# Side-chain substitutions in a minibinder against a Sphingomonas DUF4760 domain-containing protein

Target sequence: MTTGGVFVGMIAVYVGMRNNTRQLNAQIFLSFSDRLQTIRHMLRTELLPIWTAELPPEEVARILPGLLQVLHLILELYELREQGYVRPRMWQIWSRNIDRFLTCPIVRSLNDEIRFEFSGHDRFIAWVEQRQALASFEARPHRGKRF

Starting binder sequence: MSAEERFEKLRNRYLSLLDEYNVLSMLIEKGGSGDPKELKKLLKEIDKEKDKVIEEMKEVLKQ

All structures and effects on binding described here are computed, and should be read as plausible estimates from structure prediction rather than as measurements.

## Round 1: K44Y

The sequence containing K44Y is predicted to bind about as tightly as the starting design, which remains the parent, the best design so far. Neither lysine nor tyrosine at this site on the binder's second helix makes a lasting contact with the target. Binder E29 and D47 pick up contacts, without evident benefit.

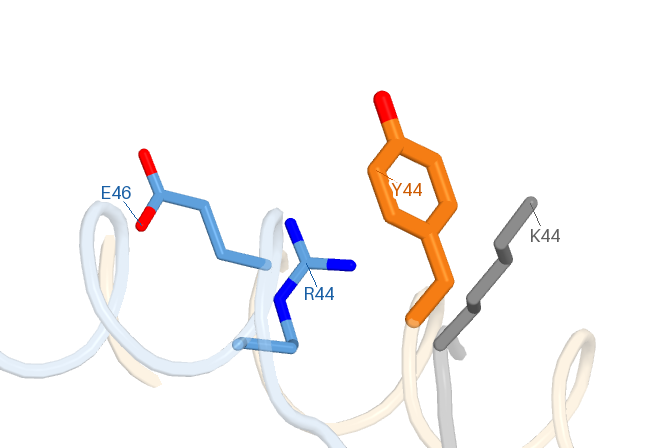
K44Y near target R44 and E46, with the old side chain in gray, the new one in orange and target residues in blue. In every panel, a dashed line is a polar contact in that particular model; the text follows the consensus of the predictions, so the two can differ.

## Round 2: K50E

K50E greatly strengthens predicted binding and becomes the parent. The lysine, on the second helix, hydrogen-bonds to target Q37 but places its positive charge beside target R40. Glutamate keeps the Q37 bond and forms a salt bridge with R40, so the gain probably comes from turning repulsion into attraction. Binder Y14 also acquires a hydrogen bond to Q37.

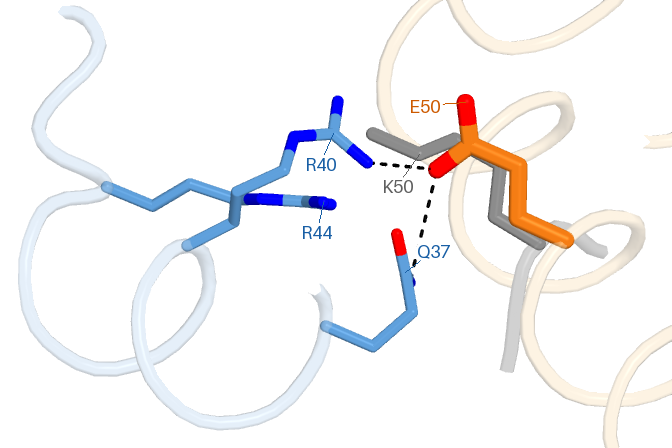
K50E with target Q37, R40 and R44.

## Round 3: R11Q and V23D

Were the binder to take on R11Q and V23D, the expected result would be an improvement in binding, and both are carried into the new parent. On the first helix, R11 rests against target F29, whereas glutamine hydrogen-bonds to target S33 and W94 and packs against M90 and W94. V23 has no stable partner, but aspartate forms a salt bridge with target R100. Removing a positive charge and adding a negative one both plausibly suit this arginine-rich surface, though their contributions cannot be separated.

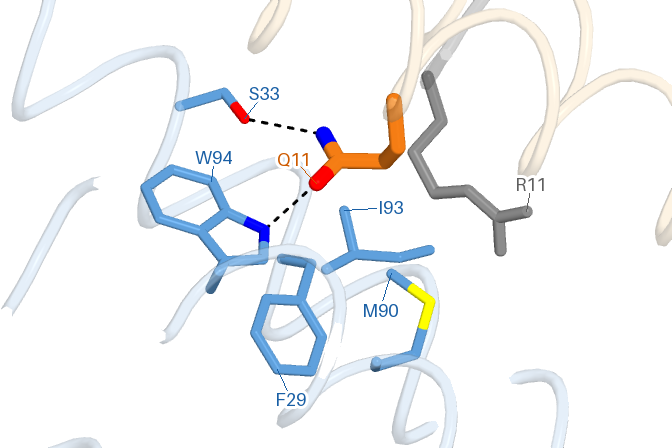
R11Q with target F29, S33, M90, I93 and W94.

## Round 4: Y14F and D51S

Set against the parent, the combination of Y14F and D51S underperforms in predicted binding. Phenylalanine, on the first helix, lies against target F29 and S33 but lacks the hydroxyl through which tyrosine bonds to target Q37. Serine, on the second helix, preserves the aspartate's hydrogen bond to Q37. The missing hydroxyl is the likelier cause, although this pair cannot establish that.

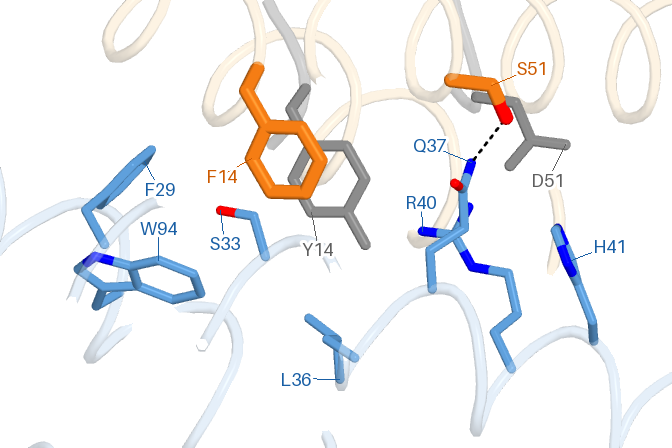
Y14F and D51S with target residues including F29, S33, Q37 and H41.

## Round 5: Y14N and K58R

Y14N with K58R leaves the binder's modelled hold on the target much looser than the parent's. The short asparagine touches target F29 and hydrogen-bonds to S33 instead of Q37, while binder Q11 loses its own bond to S33. Arginine at 58 reproduces the lysine's packing on target L30 and salt bridge with D34. Suspicion therefore falls on position 14, without clearing K58R.

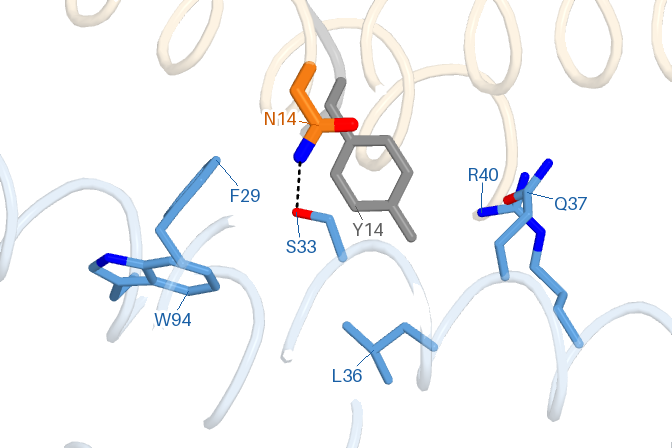
Y14N with target residues including F29, S33 and Q37.

## Round 6: Y14F

The sequence containing Y14F alone is predicted to bind much more loosely than the parent. The ring packs against target F29, S33 and Q37, but the hydrogen bond to Q37 is gone, as is the bond from binder Q11 to target S33. Packing apparently cannot replace the hydroxyl. The milder loss in round 4 suggests that D51S partly compensates there, though the contacts do not show how.

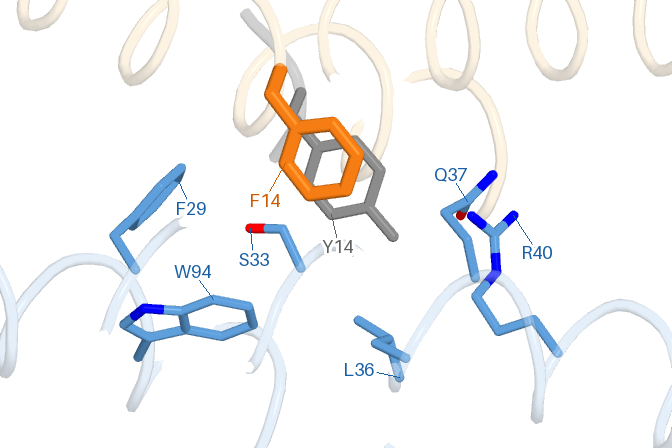
Y14F with target residues including F29, S33, Q37 and W94.

## Round 7: F7I

F7I leaves predicted binding essentially unchanged, and the parent is retained. Near the start of the first helix, phenylalanine covers target A26, F29 and L30, while isoleucine reaches only A26. Binder Q11 gains contact with F29. A smaller hydrophobic side chain appears sufficient here.

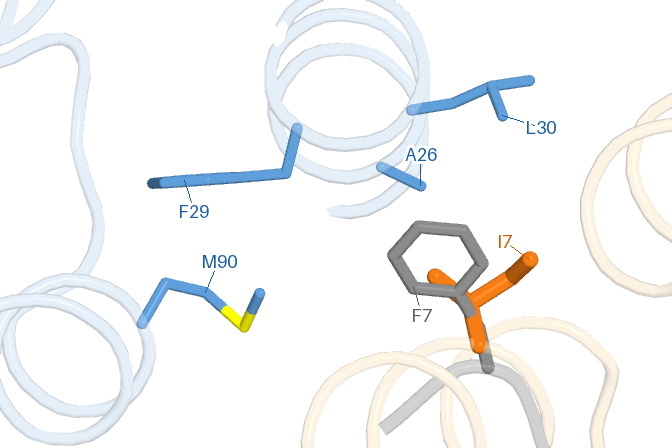
F7I with target A26, F29, L30 and M90.

## Round 8: D23E

Were the binder to adopt D23E, the computed result would be a loss of binding. Both acids form a salt bridge with target R100, and the one contact lost is between binder L15 and target N97. The longer, more flexible glutamate may pair with the arginine less favorably, but the contacts give only a weak explanation.

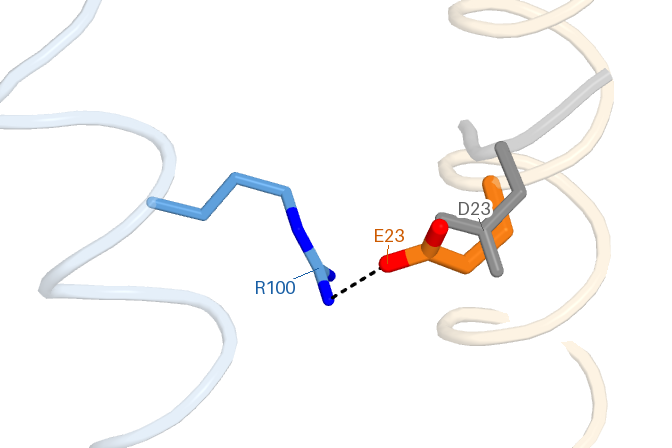
D23E with target R100.

## Round 9: M57F

In predicted binding, M57F falls far short of the parent. The methionine, on the second helix, only grazes target L30 and S33, yet with phenylalanine the complex cannot be modelled reliably. A rigid ring may not fit where the flexible methionine does, although there are no dependable new contacts with which to check this.

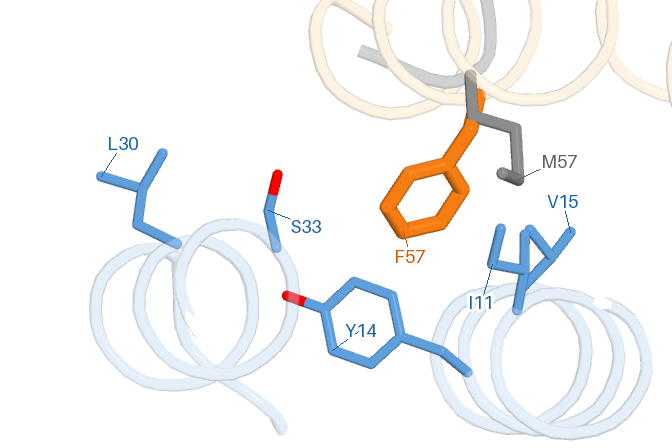
M57F with target I11, Y14, V15, L30 and S33.

## Round 10: M57S

M57S leaves the binder's predicted grip far looser than the parent's. The methionine's light contact with target L30 and S33 again gives way to an uncertain binding arrangement. Since both a bulky aromatic and a small polar residue fare badly, methionine may fill a closely fitted space, perhaps supporting the packing of the binder's own helices.

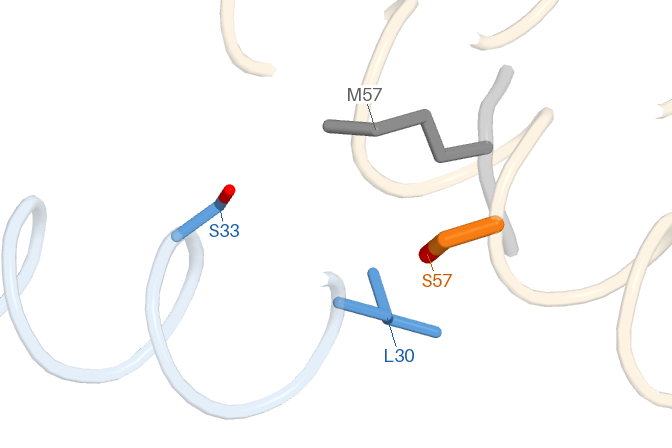
M57S laid onto the parent's pose, with target L30 and S33.

## Round 11: D51E

The sequence containing D51E is expected to bind more loosely than the parent. Glutamate keeps the aspartate's hydrogen bond to target Q37 and adds packing against Q37 and H41. However, binder F7 loses target F29 and L30, and binder Q11 loses its bond to target S33. The longer side chain may gain locally while disturbing the seating of the first helix.

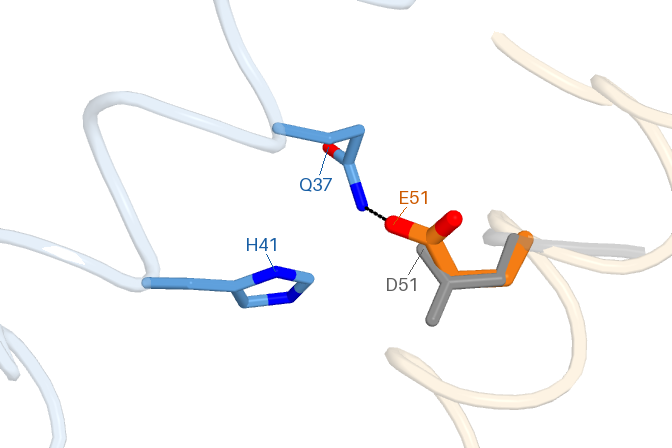
D51E with target Q37 and H41.

## Round 12: Y14A

Y14A sharply weakens predicted binding. Alanine touches target F29 but gives up the tyrosine's packing on S33 and hydrogen bond to Q37. As with phenylalanine and asparagine, the bond from binder Q11 to target S33 also disappears. Together these variants suggest that the position needs both the reach of the ring and the hydroxyl at its tip.

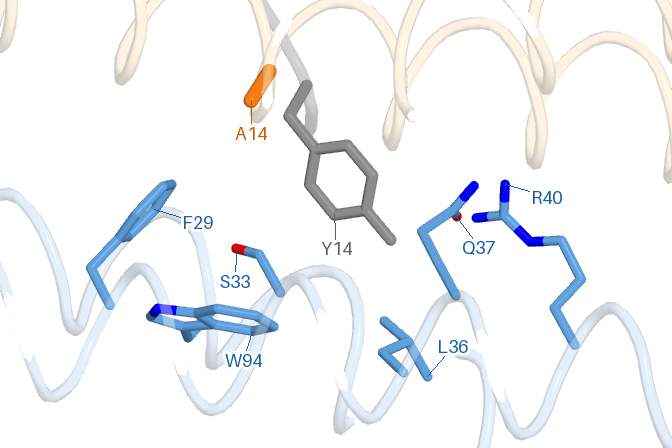
Y14A with target residues including F29, S33 and Q37.

## Round 13: E8I and K58P

Were the binder to take on E8I and K58P, the prediction would be a large loss of binding. In the parent, E8 forms a salt bridge with target R87 and packs against R89, while K58 pairs with target D34 and lies against L30. The variant has no trustworthy modelled complex. Both charges are removed, and proline is likely to distort the second helix, so either substitution could be responsible.

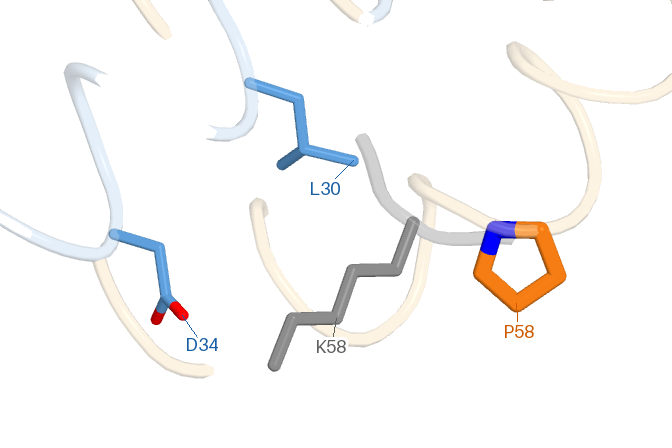
K58P laid onto the parent's pose, with target L30 and D34.

## Round 14: E50W

Compared with the parent, E50W performs far worse in predicted binding. Tryptophan packs against target Q37 and R40, but loses the glutamate's hydrogen bond to the former and salt bridge with the latter. With round 2, this suggests that the site rewards a complementary charge, for which bulk is no substitute.

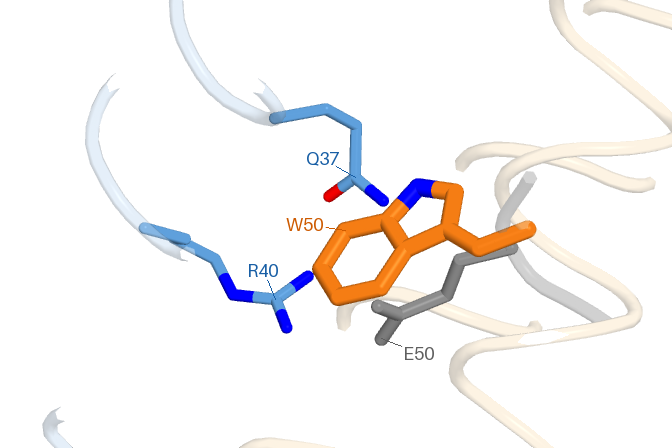
E50W with target Q37 and R40.

## Round 15: K40G

K40G leaves the computed hold on the target much looser than the parent's. The lysine only brushes target E46, and glycine has no persistent contact. The binder nevertheless shifts, losing the salt bridge from its E4 to target R87 and the bond from its Q11 to target S33. Glycine favors helices poorly, so the cause may be a destabilized second helix.

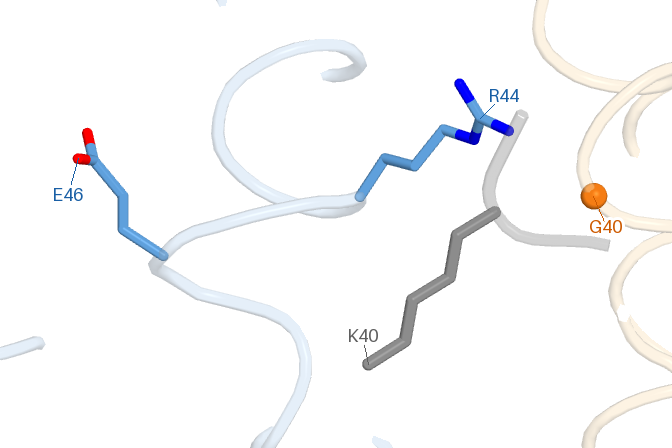
K40G with target R44 and E46.

## Round 16: E29Y

The sequence containing E29Y is predicted to bind about as tightly as the parent, which is kept. Late in the first helix, the glutamate packs against a target loop at P49, I50 and W51, and hydrogen-bonds to the backbone from I50 to T52 and to the T52 side chain. Tyrosine instead lies against target A53 and E54 and bonds to the E54 backbone. The loop seems to accept either way of engaging it.

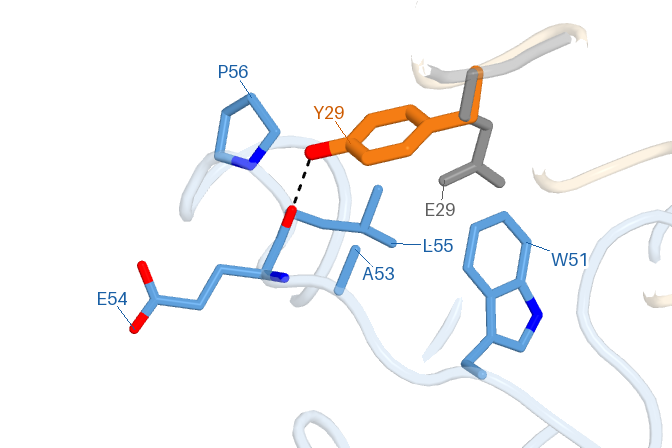
E29Y with target W51, A53, E54, L55 and P56, the old binder laid onto the new pose.

## Round 17: E29A and V53A

Together, E29A and V53A greatly weaken predicted binding. Alanine at 29 makes only glancing contact with target L48, W51 and T52, and the glutamate's hydrogen bonds to the loop are lost. Neither valine nor alanine at binder position 53 engages the target consistently. Releasing the loop is a plausible cause, but V53A could also impair the binder's internal packing.

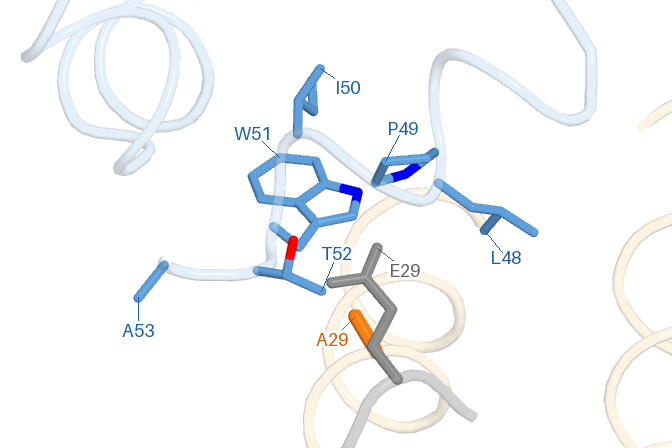
E29A with the target loop from L48 to A53.

## Round 18: L43K

Were the binder to adopt L43K, no appreciable change in binding would be expected, so the parent stands. Leucine and lysine at this second-helix position both lie just within reach of target E46. The added charge forms no salt bridge, which may explain why it brings no benefit.

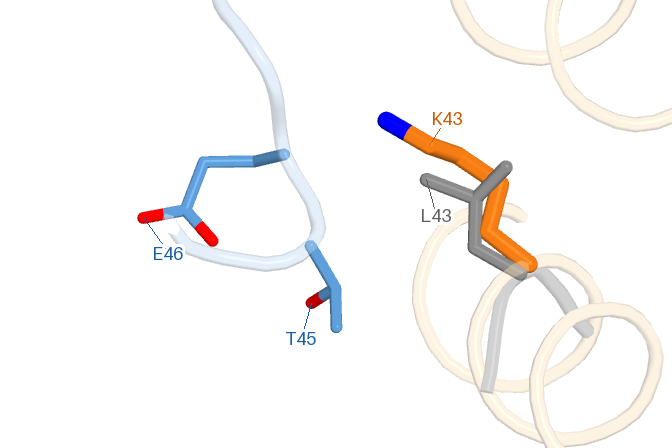
L43K with target T45 and E46.

## The resulting design

The best design is the parent established in round 3, carrying R11Q, V23D and K50E. Its interface is modelled with confidence, and it is predicted to bind far better than the starting design.

Final binder sequence: MSAEERFEKLQNRYLSLLDEYNDLSMLIEKGGSGDPKELKKLLKEIDKEEDKVIEEMKEVLKQ

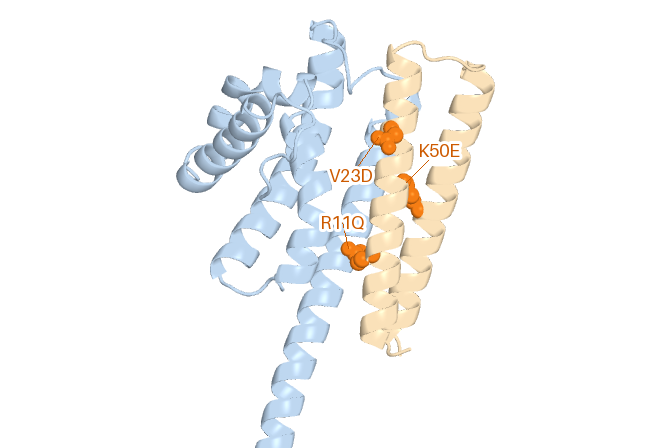
The final complex, with the target in pale blue, the binder in pale orange and side chains that differ from the start as orange spheres.

## What the target wants from a binder

The predictions favor acids opposite the target's arginines. The clearest case is binder E50 against target R40, where lysine and tryptophan both do far worse. Aspartate is preferred to glutamate at binder position 23, facing target R100, and binder E4, E8 and D19 form further salt bridges whose individual value is untested.

At the center, the predictions favor precise hydrogen bonding. Target Q37 engages binder Y14, D47, E50 and D51, and every tested replacement of the tyrosine fares worse. Binder Q11, adopted together with D23, links target S33 and W94. Binder position 29 appears to need a side chain that can reach and bond to the target loop, as glutamate and tyrosine do. Methionine is favored at binder position 57 despite its slight contact, whereas positions 7, 43 and 44 tolerate the substitutions tried.

The predictions argue against a positive charge beside target R40, against lengthening the binder's aspartates at 23 and 51, and against glycine, and probably proline, in its second helix. They also caution against trading a well-placed hydrogen bond or salt bridge for more packing.